# Shaping a nanobody against an acyl carrier protein

The target is an acyl carrier protein from Actinomycetes, possibly one domain of a longer chain. Its binding site is mostly helical, taking in the N-terminal helix, a nearby loop and part of the C-terminal helix.

Target sequence: MNQAVNQVVISDKVVAVIAGMFETSPDLLEWDMRLVDDLGLDSTSALELLMRIEDETGIEFDDDTLEQRHFETVGSLVGYTLDQLKG

Starting nanobody: QVQLQESGGGLVQAGGSLRLSCAASGNISSLATMGWYRQAPGKEREFVAGIVGPEYTDYADSVKGRFTISRDNAKNTVYLQMNSLKPEDTAVYYCAVMRLASLDSDEVVVYWGQGTQVTVSS

Predicted complex (target, then binder):
Amino acid sequence: MNQAVNQVVISDKVVAVIAGMFETSPDLLEWDMRLVDDLGLDSTSALELLMRIEDETGIEFDDDTLEQRHFETVGSLVGYTLDQLKG
Amino acid sequence: QVQLQESGGGLVQAGGSLRLSCAASGNISSLATMGWYRQAPGKEREFVAGIVGPEYTDYADSVKGRFTISRDNAKNTVYLQMNSLKPEDTAVYYCAVMRLASLDSDEVVVYWGQGTQVTVSS
Repeated sequence: MNQAVNQVVISDKVVAVIAGMFETSPDLLEWDMRLVDDLGLDSTSALELLMRIEDETGIEFDDDTLEQRHFETVGSLVGYTLDQLKG
Repeated sequence: QVQLQESGGGLVQAGGSLRLSCAASGNISSLATMGWYRQAPGKEREFVAGIVGPEYTDYADSVKGRFTISRDNAKNTVYLQMNSLKPEDTAVYYCAVMRLASLDSDEVVVYWGQGTQVTVSS
């Protein structure tokens, strides 16, 4: 329960940050939605997105493990953030 | 409202397998976290398995290696494959949808199905 609750909190916060940054609704996002091609992520906004997620979740991203594939979709970014909780 | 419908429960011999399904409908995001809980007679409802995002899964220690959760994101449907069943797995299994209550909170709201009975006989 406690770990599952933390995962829900983190997932929903990341989804909300993405929605807010790209001026859309969480209800309109999908896991397979591409951050670059569908939402318009670029190099400048990628840094801002990470900073906002860190601020909302309290998670500190590890630069050594963060790769371009983690920015492909809404789902991949949520997945990476959850991995930082130390599964 | 959110409606959850479980199916696939039943009576099975120890060592057997069952596959549970849960379809979610109503006013619910396709990105909602889904999972399974169970409650045996006289016991508290306990976490069994959860899936966050498309692939992030978690399991109770008592079922790890025997149960597998999966989902069909296009249908808001979650599955629980239960292998190597034991009498102690006997319970009503509940589908759950879990959401953050608000962005300013760490509170989670849980929506429950009506449950499906799983009975494992020796």

All structures and binding outcomes here come from prediction, not measurement. Residues are numbered sequentially along each chain rather than by an antibody scheme.

At the start, the binder's CDR1 sits around target W31, CDR2 reaches the C-terminal helix, and CDR3 lies along the N-terminal helix. Each swap is made on the best binder so far, called the working design.

## 1. T33S

Introduce T33S and what you get is an improvement in predicted binding. This CDR1 residue rests against target V8 as either threonine or serine, so the contacts do not explain the gain. Serine keeps the hydroxyl and sheds a methyl group, which may ease a close fit against the helix. T33S joins the working design.

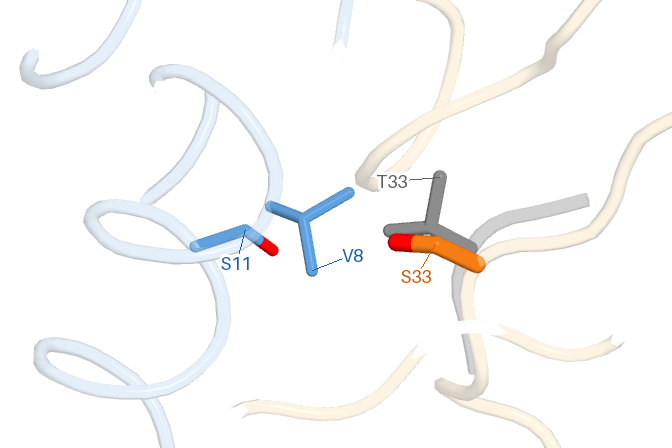
T33S beside target V8 and S11, with the old side chain in gray, the new one in orange and target residues in blue. Each close-up shows one of several predicted models, with close polar atoms joined by dashes; the text goes by what most predictions agree on, which may be fewer bonds.

## 2. S102D

S102D on the binder leaves predicted binding about flat. Neither serine nor aspartate makes lasting contact with the target from this CDR3 position, so the new negative charge has no evident partner. Binder F47 loses its contact with target N2, at no apparent cost. The working design keeps S102.

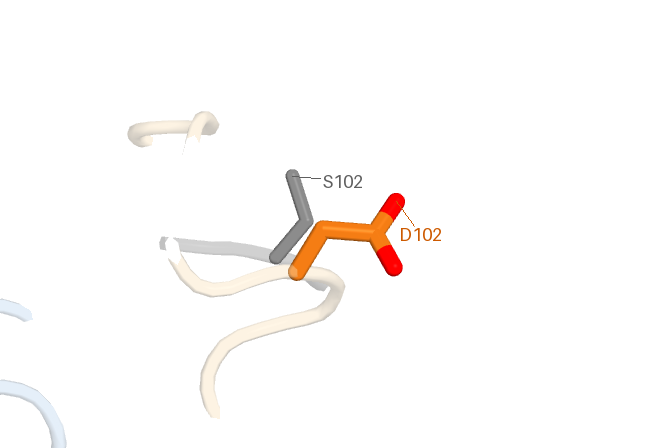
S102D, with no target residue near enough to be drawn.

## 3. L31I

With L31I, the modelled complex seems about as tightly bound as before. Both side chains lie against target V15, L29, E30 and W31. They are equally large and both hydrophobic, and this patch beside CDR1 appears indifferent to where the chain branches. The swap is not kept.

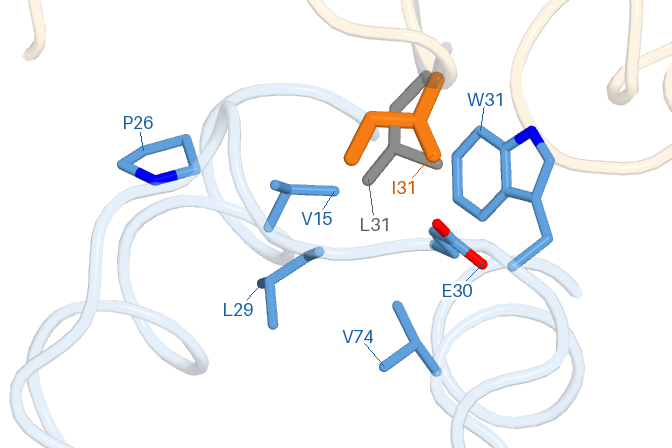
L31I among target V15, P26, L29, E30, W31 and V74.

## 4. L31T and V110Y

Predicted binding strength for the L31T and V110Y variant is higher than for the working design. The shorter, more polar threonine gives up target L29 but holds V15, E30 and W31. In CDR3, tyrosine just grazes target V5, where valine had no stable contact. Either swap could be responsible, and both are carried forward.

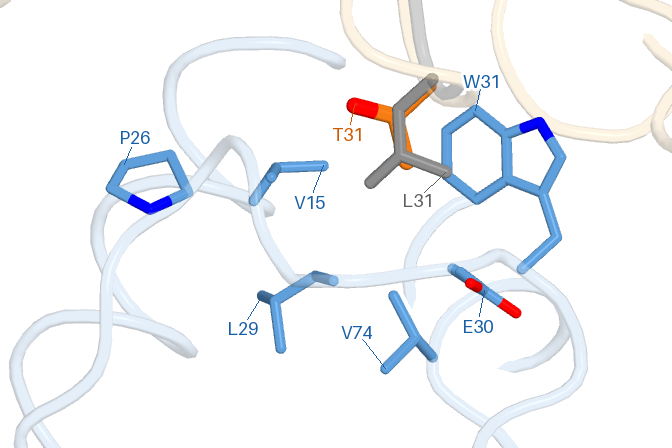
L31T among target V15, P26, L29, E30, W31 and V74.

## 5. L100K

Under L100K, the interface is expected to become weaker. Like leucine, lysine at this CDR3 position lies against target V9, D12 and K13, with a backbone hydrogen bond to D12. Elsewhere, binder L103 loses target K13, while binder S30 gains a hydrogen bond to the backbone of target L29. The lysine forms no salt bridge with target D12, and its charge may sit poorly beside K13. The working design is unchanged.

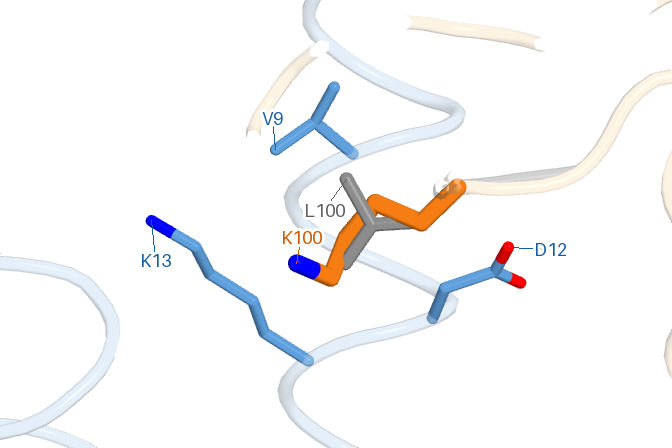
L100K beside target V9, D12 and K13.

## 6. T31A

Here the binder carries T31A, and it is predicted to underperform the working design. Alanine still meets target E30 and W31 but no longer reaches V15, suggesting that it is too small for the patch. Binder R99 also loses its salt bridge to target D12, and binder Y56 shifts from target Q7 to G79, L82 and D83, so the cost may not be purely local. Threonine stays.

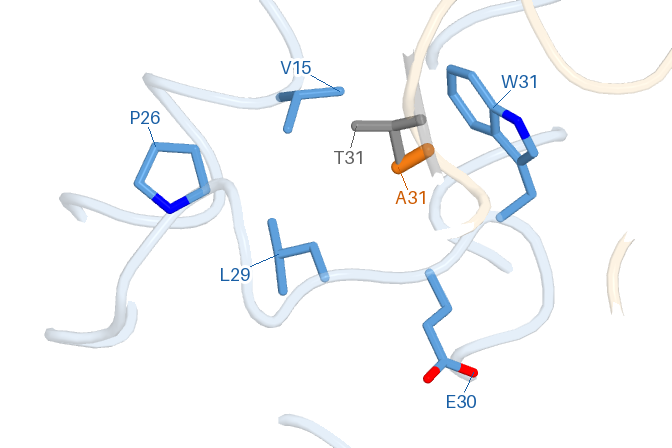
T31A among target V15, P26, L29, E30 and W31.

## 7. T31L and V108T

Introduce T31L with V108T and the result is a decline in predicted binding. Leucine regains target L29. In CDR3, valine sits firmly against target V5 and V8, whereas threonine only brushes V5, V8 and V9. Putting a hydroxyl among these hydrophobic side chains is a plausible cost, but the return to leucine may also contribute. Neither swap is kept.

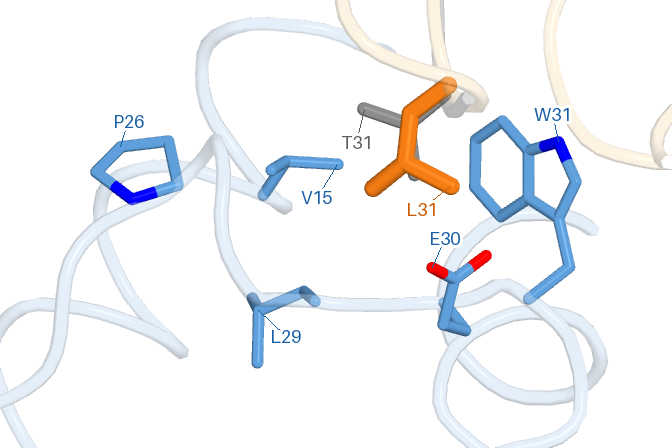
T31L among target V15, P26, L29, E30 and W31.

## 8. Y56G

Y56G on the binder leaves computed binding roughly level with the working design. The CDR2 tyrosine hydrogen-bonds to target Q7 and leans on Q7 and K86, and glycine loses all of this. A visible contact need not be a valuable one, perhaps because water can satisfy such polar groups equally well. The working design retains Y56.

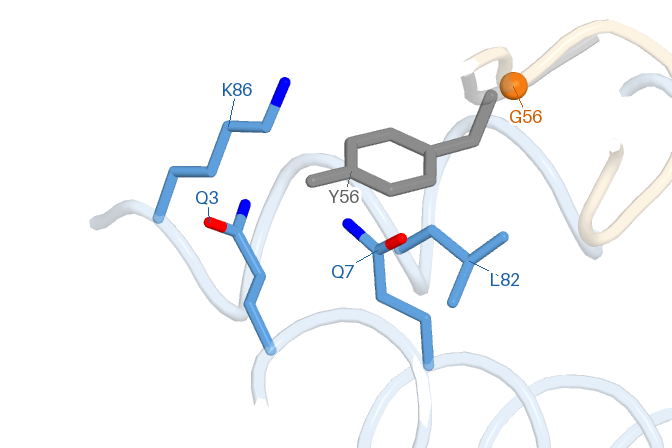
Y56G near target Q3, Q7, L82 and K86.

## 9. T31Y and M98N

With T31Y and M98N, the modelled complex seems far more loosely bound. The bulky tyrosine keeps target W31 but trades V15 and E30 for D12, P26 and D27. In CDR3, polar asparagine scarcely reaches target V8, which methionine covers. Binder S33 also loses V8, and binder R99 loses its salt bridge to target D12. An oversized residue at binder position 31 and an uncovered target V8 could each do harm. Both swaps are dropped.

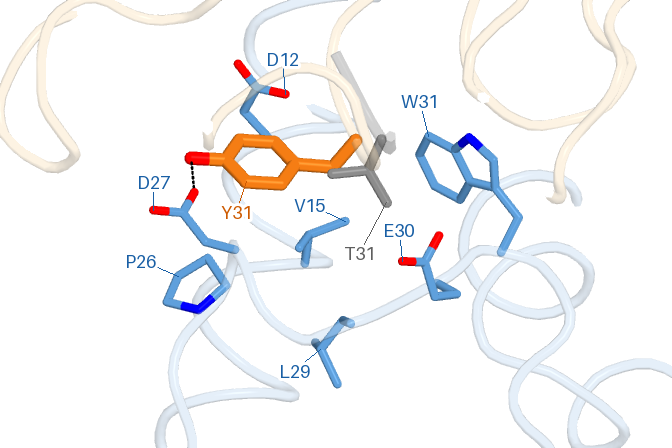
T31Y among target D12, V15, P26, D27, L29, E30 and W31.

## 10. L100R and Y110H

Computed binding strength for the L100R and Y110H variant is lower than for the working design. Arginine preserves leucine's contacts with target V9, D12 and K13, while histidine loses the light touch on target V5. Among other shifts, binder S33 leaves target V8 and binder L103 leaves target K13. The latter echoes design 5 and hints that a positive charge at position 100 suits this version of the binder poorly, although Y110H may share the blame. Neither is kept.

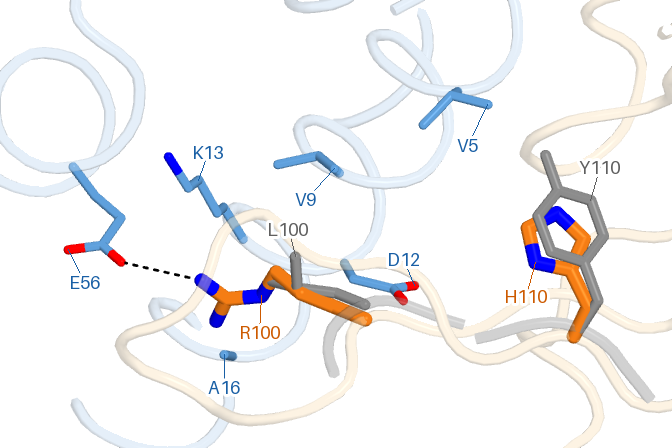
L100R and Y110H with target V5, V9, D12, K13, A16 and E56.

## 11. G50L

Under G50L, the interface is predicted to become stronger. Glycine at this CDR2 position makes no lasting contact, whereas leucine reaches target A4 and Q7, probably filling empty space against the helix. Nearby, binder V52 moves from target Q7 and V8 to W31 and L82, and binder T31 picks up target L29. The gain may come from both the added hydrophobic surface and this resettling. G50L enters the working design.

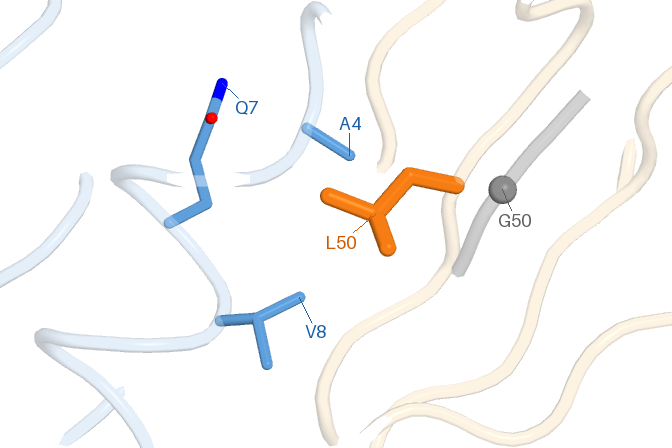
G50L beside target A4, Q7 and V8.

## 12. D58Y and L103F

This design carries D58Y and L103F, and it falls short of the working design in predicted binding. In CDR2, aspartate's hydrogen bond to target Q7 gives way to a glancing tyrosine contact, and binder L50 loses Q7 too. In CDR3, phenylalanine extends leucine's contact with target A16 to D12 and P26. The wider footprint may fail to repay the losses at Q7, or may itself be a poor fit. Both swaps are set aside.

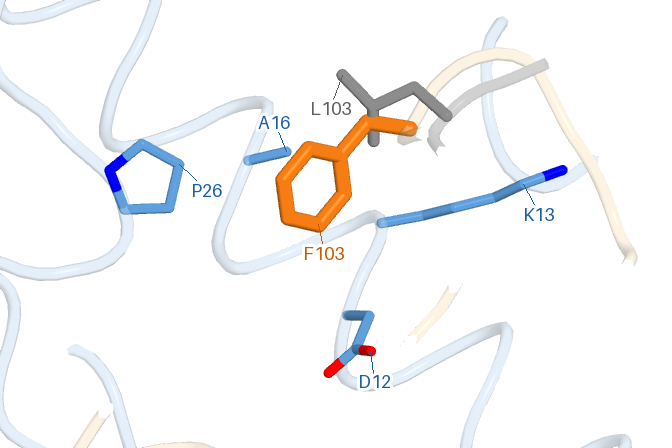
L103F near target D12, K13, A16 and P26.

## 13. T31L and G53Y

Introduce T31L with G53Y and you get a steep decline in predicted binding. Leucine meets the same target residues as threonine now does. In CDR2, tyrosine presses on target W31 and G75, where glycine only skims W31. These contacts do not account for the fall. Position 53 may need glycine's small size or backbone freedom, but that swap is not tested alone. The working design stands.

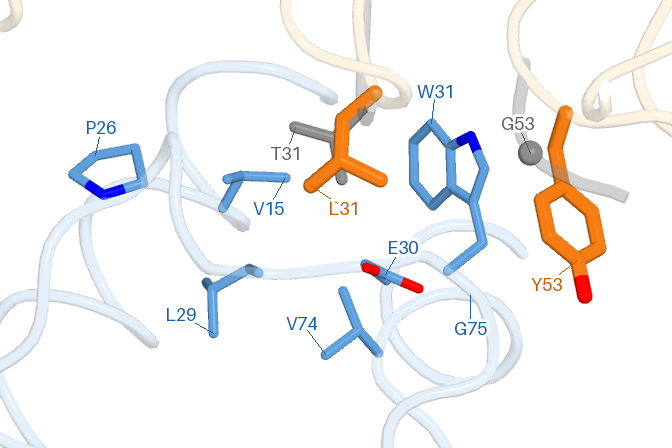
T31L and G53Y with target V15, P26, L29, E30, W31, V74 and G75.

## 14. A32P and L100K

A32P and L100K on the binder send predicted binding up. Proline settles against target W31, which alanine hardly reaches, and may also stiffen CDR1. Binder S30 exchanges a backbone hydrogen bond with target W31 for a bond to the backbone of D27. Lysine again keeps leucine's contacts, while binder R99 loses its salt bridge to target D12.

Since L100K alone hurts in design 5, proline is the tempting explanation. However, the binder has since gained L50, and lysine may behave differently in this setting. Both swaps are carried forward.

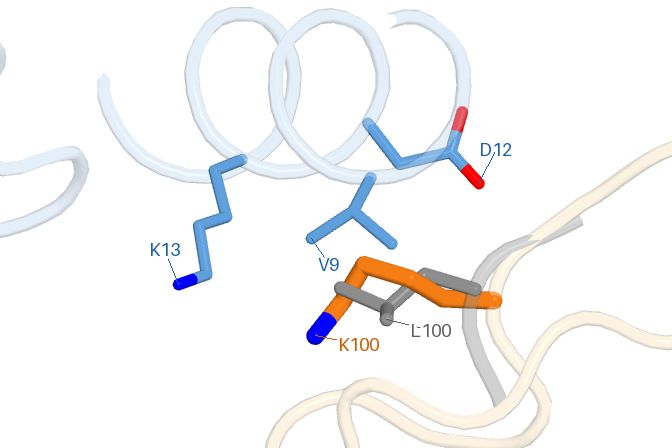
L100K alongside target V9, D12 and K13.

## 15. L50Y and K100L

With L50Y and K100L, the predicted complex seems much more loosely bound. Tyrosine touches target Q3 and A4 and hydrogen-bonds to Q7, but binder F47 loses target A4 and binder P32 loses target W31. Position 100 keeps its partners. The ring may be too large for the space that leucine fills, displacing its neighbours, though losing the lysine could also matter. Neither swap is adopted.

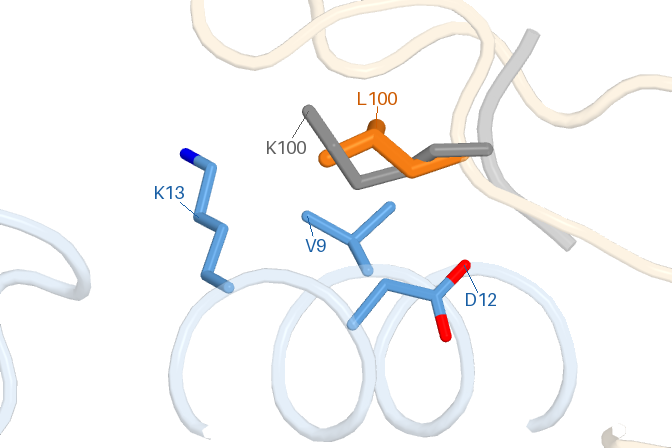
K100L beside target V9, D12 and K13.

## 16. S33F and D58G

Predicted binding strength for the S33F and D58G variant is far below that of the working design. Phenylalanine spreads beyond target V8 to S11, D12 and W31, while glycine forfeits aspartate's hydrogen bonds to target Q3 and Q7. Binder K100 gains a salt bridge to target D12 but loses its backbone hydrogen bond there and its contact with K13. Crowding at position 33 would fit design 1, yet the missing hydrogen bonds are also a credible cause. Both swaps are discarded.

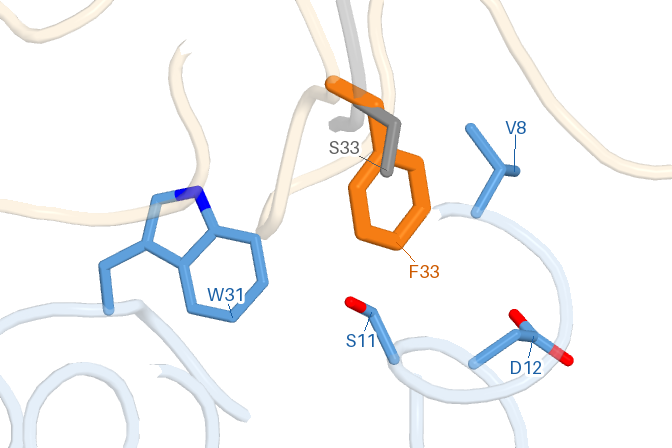
S33F among target V8, S11, D12 and W31.

## The resulting binder

The best overall is design 14, which carries L31T, A32P, T33S, G50L, L100K and V110Y. It is predicted to bind far better than the starting nanobody, and its interface is modelled with confidence.

Final sequence: QVQLQESGGGLVQAGGSLRLSCAASGNISSTPSMGWYRQAPGKEREFVALIVGPEYTDYADSVKGRFTISRDNAKNTVYLQMNSLKPEDTAVYYCAVMRKASLDSDEVVYYWGQGTQVTVSS

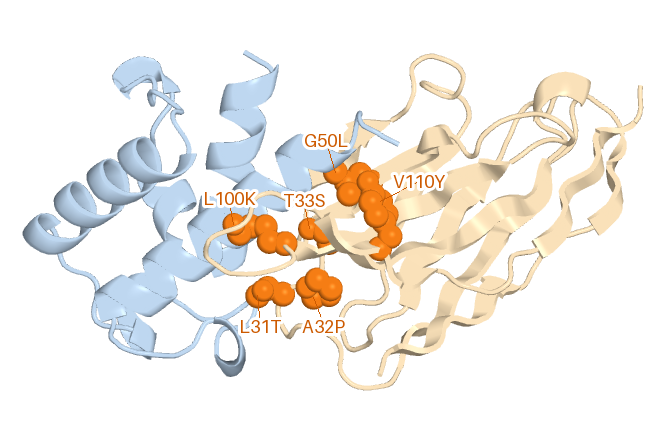
The whole final complex, with the target in pale blue, the binder in pale orange and the side chains that differ from the start as orange spheres.

## What this target wants

The predictions favor a close, uncrowded fit along the target's N-terminal helix. The clearest evidence comes from single swaps: a small serine at binder position 33 against target V8, and a leucine at 50 against target A4 and Q7. Binder M98 and V108 supply hydrophobic cover around target V8, while binder D58 hydrogen-bonds to target Q3 and Q7. Designs replacing these three fare worse, though always with a second swap. Binder D106, never varied, forms a salt bridge with target K13.

Around target W31, the favored design uses compact residues: threonine at binder position 31, where alanine seems too small, proline at 32 and glycine at 53. The choice at position 100 is less settled, since lysine loses alone but belongs to a winning pair. Binder positions 56 and 102 tolerate the swaps tried.

The predictions argue against adding bulk merely to gain contacts. Every design with an aromatic ring at binder position 31, 33, 50 or 53 is predicted to bind far worse, although each also carries another swap.